# A minibinder for a DUF1801 protein from Thalassolituus

A leucine sits on one of this target's helices, its greasy side chain within reach of a partner. Around it lie more helical surface, a short strand leading into a glycine loop, and some acidic side chains. The target is a DUF1801 domain-containing protein from Thalassolituus, and the sequence here may be just one domain of it.

Target sequence: MSKHWTPVTERHLAAMLRHAEQQMDPALHQIWQLIRLPLPELWQQHPWGDEGCGFWVVAVFGKTCVYFNDISQGFNSSIFMSWGHIEDYQTHTDALDVHLERLFQSHPDLTSAAN

Starting 91-residue minibinder: QALLYFFQAYESKEQIKAWLSRPKKNVGKIVAEVDGEEIEVDFEEVVEYFEEYADDGDEFDFEELLSDENGAFGLFAKAMDALLKKILKKN

In silico complex, binder last:
Amino acid sequence: MSKHWTPVTERHLAAMLRHAEQQMDPALHQIWQLIRLPLPELWQQHPWGDEGCGFWVVAVFGKTCVYFNDISQGFNSSIFMSWGHIEDYQTHTDALDVHLERLFQSHPDLTSAAN
Amino acid sequence: QALLYFFQAYESKEQIKAWLSRPKKNVGKIVAEVDGEEIEVDFEEVVEYFEEYADDGDEFDFEELLSDENGAFGLFAKAMDALLKKILKKN
């Protein structure tokens, strides 16, 4: 019945994405355009996402989803086993461009694939 | 290659085609530098190449798709690897 927090509005999310895109260098920007969802989707995450009806997922690549955590006010990543369900809860506070760069630089499967 | 990782979540020709079509809606081309040369990948050509390959049989073979290094899909794979390498080198 009651809620303690709600997902950011689609308009606010879109503004955050546009701002982050303006900060991306060409290489990151092109990869982002490939992995971004056409429209953000609310995915469930138990238990932290339950009260807010989920977290916004903005990108998917391989078995990784990138989501905005309204509680920590930042972009995070998780594996997923089925579409629509976020497995891992993380509390980073980063803007999207900062998060993505760190994610790709530290992702073992991508670092192996690039070399 | 990075493309092999990106496709792990997709198990059908339709899912892969849908994924390829997403960049087409937002970005028509990828531009990357490979071995000092700029290459340009047109997503319409990548989709057409993939559809022709998919019409030949019932199963995926990414090794076969990538065997034509200068075909649209092979160039796409090279561009993705080059872009990822640039991101990895920034630290």

All structures and binding effects described here are inferred by computation, not observed in experiments.

That leucine is the target's Leu34, and at the start the binder surrounds it with Pro23, Ile30, Phe43, Phe76 and Met80. The binder's first helix lays Tyr5 and Phe6 by the target's Phe61 and Gly62, while its last helix runs along the target's Ala27, Ile31 and Phe104. Each variant is compared with the parent, meaning the best design so far.

## Ala9→Pro and Pro23→Lys

The binder's Ala9 lies in a loop against the target's Gly62, and Pro23, in the second helix, rests on Leu34. With both replaced, the variant is predicted to bind more tightly, and it becomes the parent.

Pro9 still touches Gly62. Lys23 keeps the Leu34 contact and adds hydrogen bonds to the backbone of the target's Gln33, Leu34 and Arg36. Lysine plausibly suits this spot because its hydrocarbon stem can cover the leucine while its amine reaches carbonyls near the end of the target helix. Proline may also stiffen the loop, and the credit cannot be divided between the replacements.

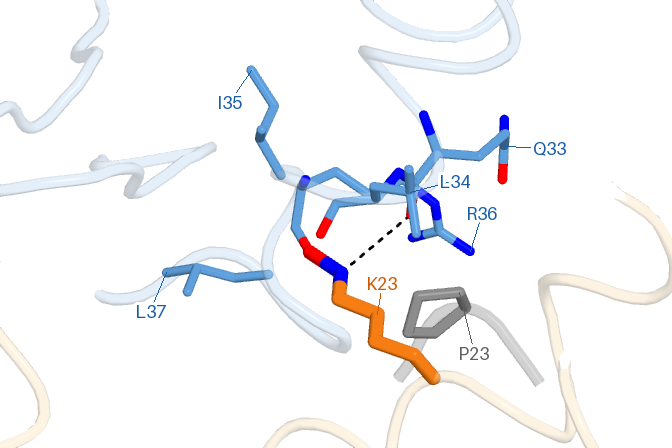
Pro23→Lys beside target residues Gln33 to Leu37, with the old side chain gray, the new one orange and the target's residues blue. The close-ups each come from a single predicted structure, whose polar contacts are dashed; the description keeps to bonds found in a majority of the models.

## Leu84→Met

In the parent, Leu84 on the binder's last helix touches the target's Ile31. Methionine leaves predicted binding about the same, so leucine stays.

Met84 reaches Phe104 and Leu110 as well as Ile31. Elsewhere, though, the binder's Tyr5 loses its hydrogen bond to Thr64 and Phe6 leaves Ile35. The flexible side chain seems to fit this hydrophobic patch, with gains and losses perhaps cancelling.

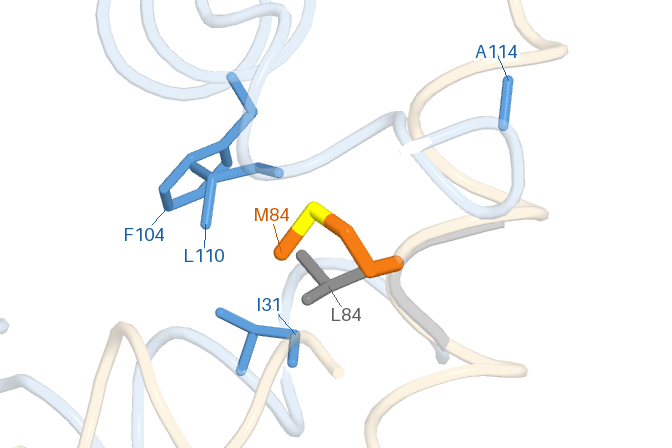
Leu84→Met with the target's Ile31, Phe104, Leu110 and Ala114.

## Tyr5→Phe

The binder's Tyr5 lies against the target's Phe61, Gly62, His107, Asp109 and Leu110, and hydrogen-bonds to Thr64 and His107. Removing its hydroxyl is expected neither to help nor to hurt, and the parent is unchanged.

Phe5 retains only Asp109 and Leu110, with no hydrogen bonds. The contacts do not explain why this costs so little. Possibly those bonds barely repay the price of taking a hydroxyl out of water.

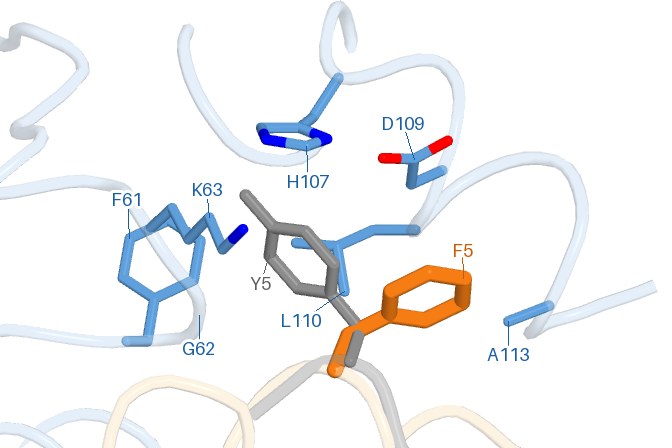
Tyr5→Phe among target residues including Phe61, Gly62, His107, Asp109 and Leu110.

## Leu83→Ile and Lys86→Ser

Both positions are on the binder's last helix, where Leu83 meets the target's Ala27, Gln30 and Ile31, and Lys86 leans on Ala27. This variant is less likely to bind, by the model, and is set aside.

Ile83 has the same neighbors as leucine, but Ser86 only grazes Ala27, and the binder's Ile87 loses touch with Ile31. Isoleucine and serine both favor helices less than the residues they replace, and serine covers less surface. Either replacement could be responsible.

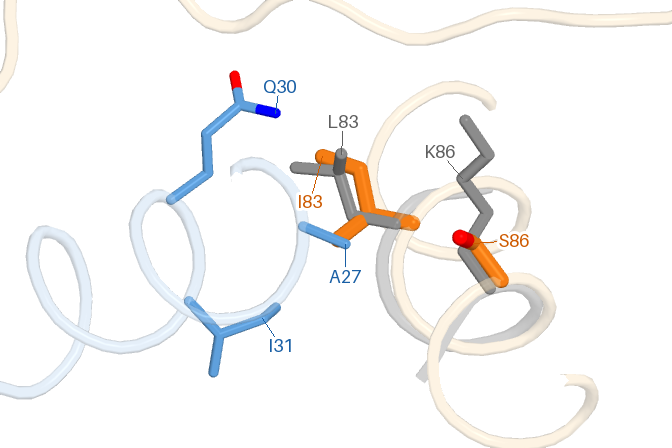
Leu83→Ile and Lys86→Ser facing the target's Ala27, Gln30 and Ile31.

## Val31→Asn and Leu83→Asn

The binder's Val31 sits in a strand and hydrogen-bonds through its backbone to the target's Gln30, which Leu83 touches along with Ala27 and Ile31. Asparagine at both positions is expected to hurt, so the parent stands.

Both new residues keep the old contacts, although the binder's Leu88 loses Gln105 and Tyr5 loses Gly62. An amide is probably a poor partner for the target's nonpolar Ala27 and Ile31, and asparagine also favors strands less than valine does. This variant cannot separate the effects.

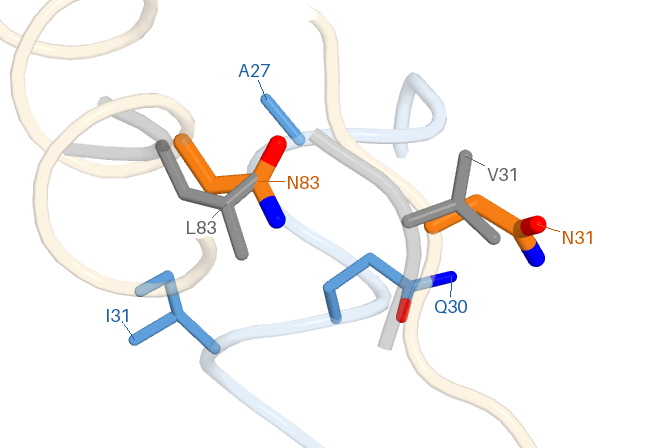
Leu83→Asn and Val31→Asn around the target's Ala27, Gln30 and Ile31.

## Ile30→Ala

Ile30, in the binder's strand, only brushes the target's Gln30 and Leu34 in the parent. With alanine there, the design is far less likely to bind, by the model, and the replacement is dropped.

The variant has no reliable placement on the target, so there are no new contacts to read. Such light contact hardly accounts for so large an effect. Isoleucine may instead support the strand and the binder's own hydrophobic core, holding other residues in position.

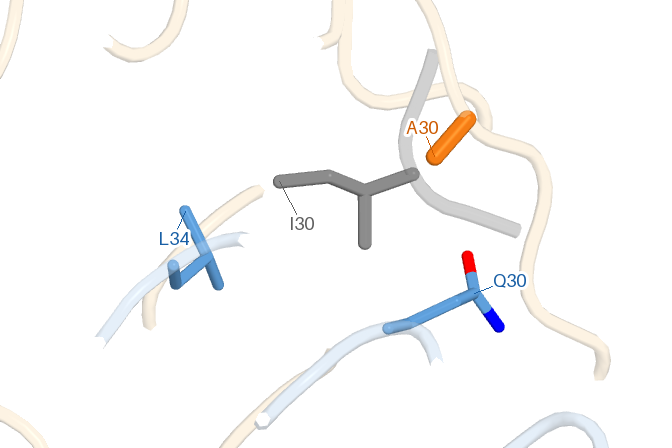
Ile30→Ala, with the variant laid onto the parent's pose, near the target's Gln30 and Leu34.

## Val27→Leu

Val27, in the binder's second helix, touches the target's Leu34 in the parent. Leucine here is expected to help, and this variant takes over as parent.

Leu27 lies against Gln33 instead, while Tyr5 gives up its hydrogen bond to His107. The contacts alone show no obvious gain. Leucine is more comfortable in a helix than valine, whose side chain branches right next to the backbone, and its extra reach may let it cover the glutamine's stem.

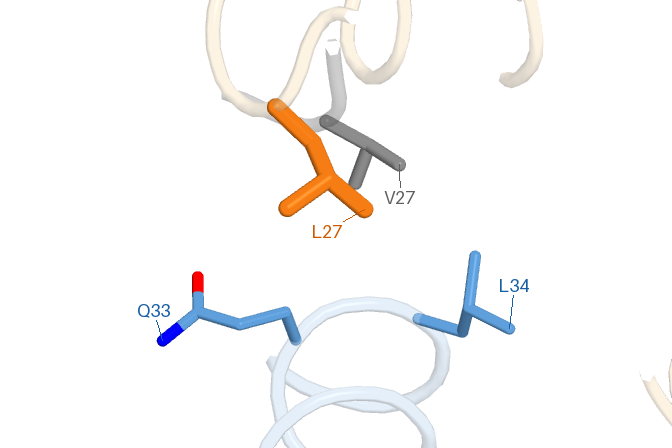
Val27→Leu next to the target's Gln33 and Leu34.

## Leu83→Pro

This time the binder's Leu83, which rests against the target's Ala27, Gln30 and Ile31, is replaced alone. The proline variant is predicted to bind much more weakly and is discarded.

Pro83 keeps those neighbors, but the target's Gln30 now hydrogen-bonds to the backbone of the binder's Ala79 instead of Val31, and the binder's Trp19 leaves Leu34. Proline has no amide hydrogen to give to a helix, so it probably distorts this one and frees the Ala79 carbonyl.

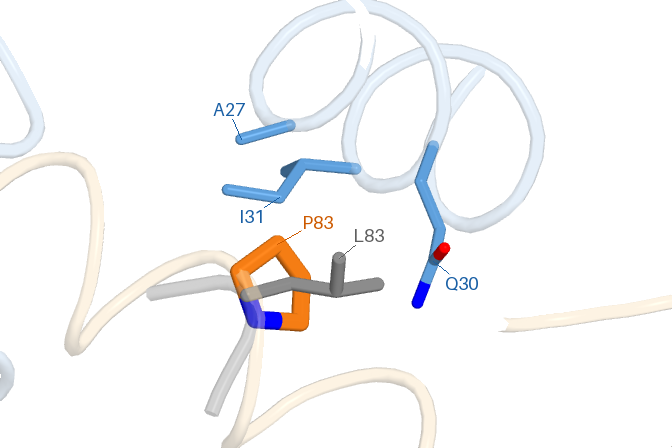
Leu83→Pro against the target's Ala27, Gln30 and Ile31.

## Lys90→Leu

Near the end of the binder's last helix, Lys90 forms salt bridges with the target's Asp25 and Glu101. Swapping it for leucine is expected to hurt, so lysine is retained.

Leu90 makes no lasting contact with the target, and the backbone hydrogen bond from the binder's Ile87 to Gln105 disappears too. A neutral side chain has little to offer these carboxylates, and the end of the helix likely loses its tether.

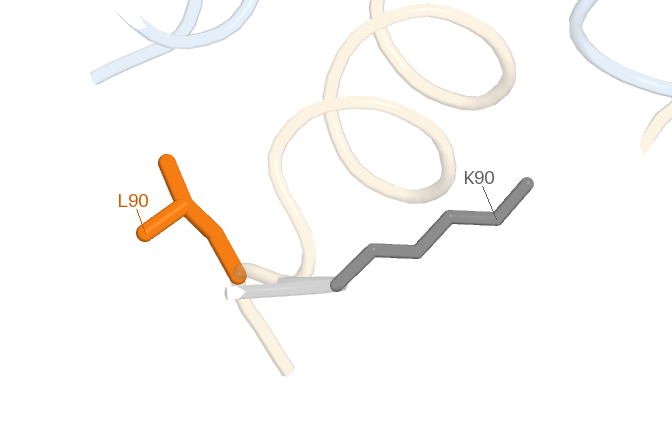
Lys90→Leu, with the parent laid onto the new pose and no target residue close enough to draw.

## Pro9→Val and Leu84→Val

The binder's Pro9 touches the target's Gly62, and Leu84 touches Ile31. With valine at both positions, the variant is about as likely to bind as the parent, by the model, and is not carried forward.

Val9 finds a different patch, made of the target's Val60, Phe80 and Trp83, and Val84 meets Phe104. Meanwhile the binder's Phe76 leaves Leu34 and Leu83 leaves Gln30. This looks like an even trade of contacts, though one replacement could be masking the other.

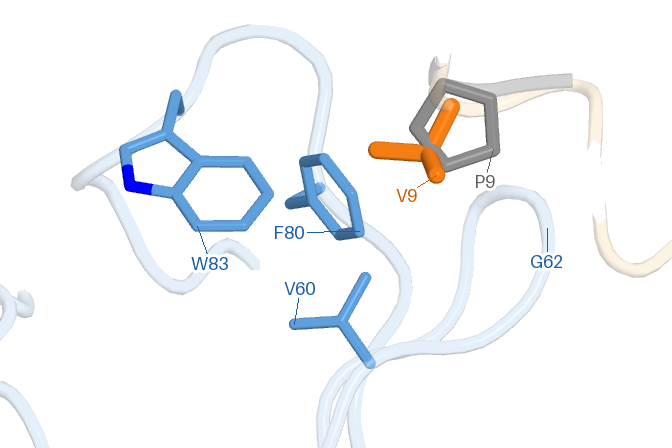
Pro9→Val with the target's Val60, Gly62, Phe80 and Trp83.

## Ile30→Thr

In the current parent, the binder's Ile30 sits against the target's Gln30 and Leu34. Threonine makes the design far less likely to bind, by the model, and isoleucine remains.

As with alanine, no trustworthy arrangement of the complex emerges. Threonine keeps isoleucine's branching near the backbone but is smaller and polar. Taken together, these variants suggest that the position needs hydrophobic bulk, and that strand-friendly branching is not enough.

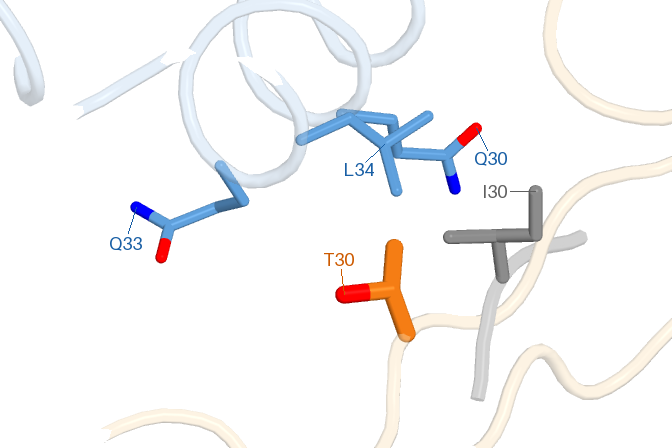
Ile30→Thr near the target's Gln30, Gln33 and Leu34.

## Val31→Thr

Next along the binder's strand, Val31 meets the target through its backbone hydrogen bond to Gln30. The threonine variant is predicted to bind more tightly and becomes the new parent.

Thr31 makes the same bond, and the binder's Met80 loses contact with Leu34, so the contacts do not explain the gain. Threonine may preserve the strand's shape while presenting a more water-friendly surface than valine.

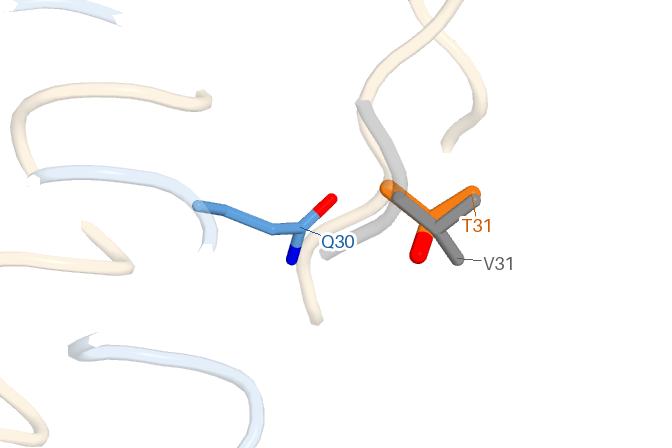
Val31→Thr beside the target's Gln30.

## Phe6→Val and Lys86→Arg

The binder's Phe6 nestles against the target's Ile35 and Phe61 and shares a backbone-to-backbone hydrogen bond with Gly62, while Lys86 touches Ala27. Together these replacements are expected to hurt a great deal, and neither is kept.

Arg86 still reaches Ala27. Val6, however, only skims Ile35 and Gly62, without the hydrogen bond or the Phe61 contact, and the neighboring Tyr5 loses a hydrogen bond to the backbone of the target's Lys63. Losing the ring is the likelier cause, though neither replacement is tested alone.

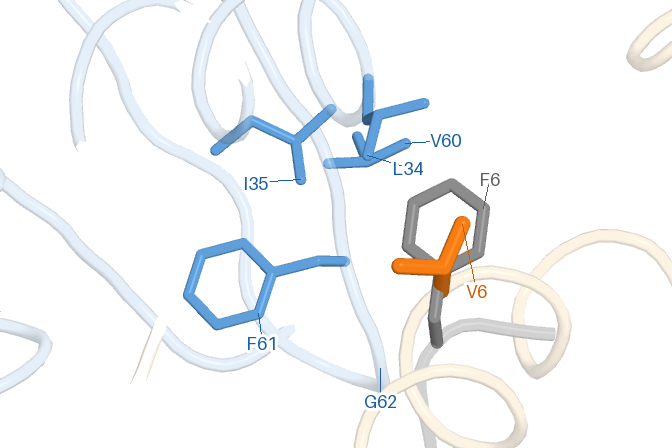
Phe6→Val with the target's Leu34, Ile35, Val60, Phe61 and Gly62.

## Leu84→Phe and Ile87→Leu

The binder's Leu84 now touches the target's Ile31, Phe104 and Leu110. Ile87, a helical turn away, meets Ala27, Leu28, Ile31 and Phe104, and its backbone hydrogen-bonds to Gln105. Predicted binding is weaker with these replacements, so the parent holds.

Phe84 keeps leucine's partners, but Leu87 lacks the Ala27 contact and the Gln105 bond. The binder's Phe76 also leaves Leu34. A rigid ring might nudge the helix outward, or leucine might fit less snugly than isoleucine, and the blame cannot be assigned.

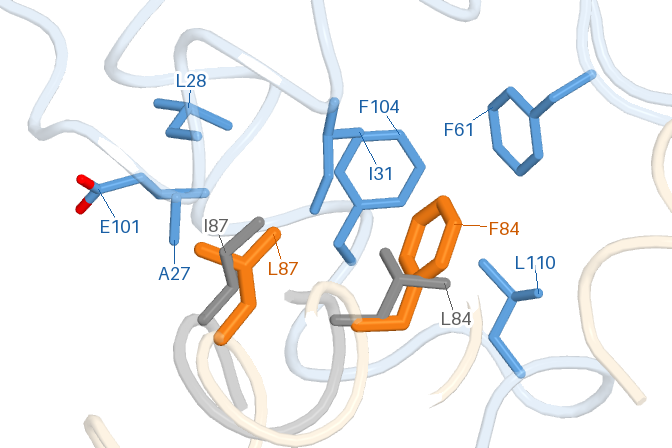
Leu84→Phe and Ile87→Leu among target residues including Ala27, Leu28, Ile31, Phe104 and Leu110.

## Thr31→Lys

The binder's Thr31 holds the backbone hydrogen bond to the target's Gln30. With lysine in its place, the design is predicted to bind far more weakly, and threonine stays.

Lys31 preserves that bond, but the binder's Ile30 loses Gln30, Leu84 loses Phe104 and Tyr5 loses its bond to Lys63, while a few contacts appear elsewhere. These shifts do not clearly explain the size of the drop. Lysine, like asparagine, lacks the branching near the backbone that valine and threonine share, which may be what steadies the strand.

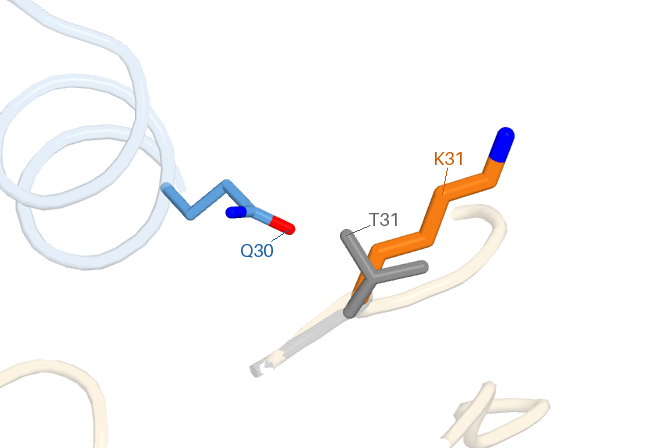
Thr31→Lys beside the target's Gln30.

## Lys90→Phe

The binder's Lys90 lies along the target's Glu101 and forms salt bridges with it and Asp25. Phenylalanine leaves the variant less likely to bind, by the model, and is not adopted.

Phe90 finds no stable partner, and Ile87 again loses its hydrogen bond to Gln105, although the binder's Asn91 now touches that residue. The echo of the leucine variant suggests that hydrophobic bulk cannot stand in for charge here.

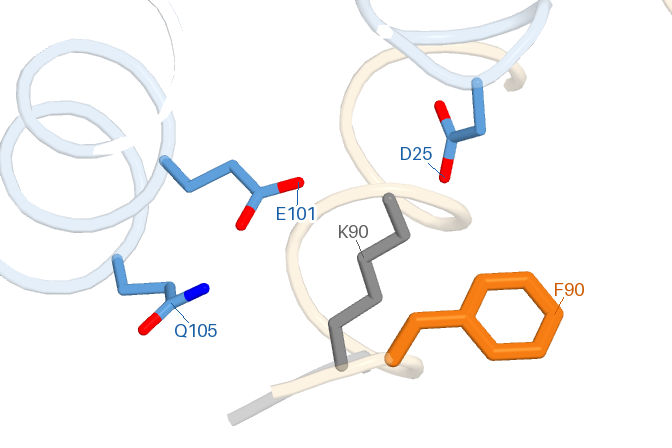
Lys90→Phe near the target's Asp25, Glu101 and Gln105.

## The resulting design

The best design overall carries Ala9→Pro, Pro23→Lys, Val27→Leu and Val31→Thr. It is predicted to bind far more tightly than the starting design, with a confidently modelled interface.

Final sequence: QALLYFFQPYESKEQIKAWLSRKKKNLGKITAEVDGEEIEVDFEEVVEYFEEYADDGDEFDFEELLSDENGAFGLFAKAMDALLKKILKKN

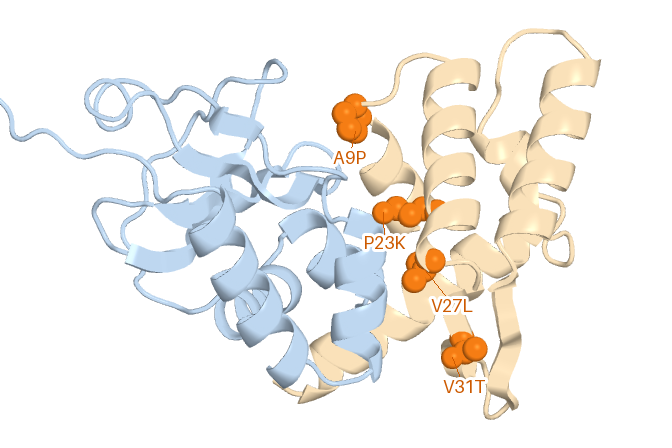
The whole final complex, with the target pale blue, the binder pale orange and the side chains that differ from the start as orange spheres.

## What this target wants

The predictions favor a hydrophobic collar around the target's Leu34, supplied by the binder's Trp19, Phe43, Phe76 and the stem of Lys23. That lysine also hydrogen-bonds to the backbone of Gln33, beside a helix-friendly leucine at binder position 27. In the binder's strand, they favor bulky, nonpolar isoleucine at 30 and a compact branched residue, preferably threonine, at 31, where the backbone bonds to the target's Gln30.

Along the binder's last helix, the modelled preference is for Leu83, Leu84 and Ile87 over the target's Ala27, Ile31 and Phe104, with a positive charge at 90 for Asp25 and Glu101. Position 84 also accepts methionine. In the first helix, Phe6 appears to anchor the binder at the target's Ile35, Phe61 and Gly62, though that evidence comes from a paired replacement, while the hydroxyl of Tyr5 seems dispensable.

The predictions argue against alanine or threonine at binder position 30, lysine at 31, proline at 83, hydrophobic replacements at 90 and, less certainly, a small side chain at 6.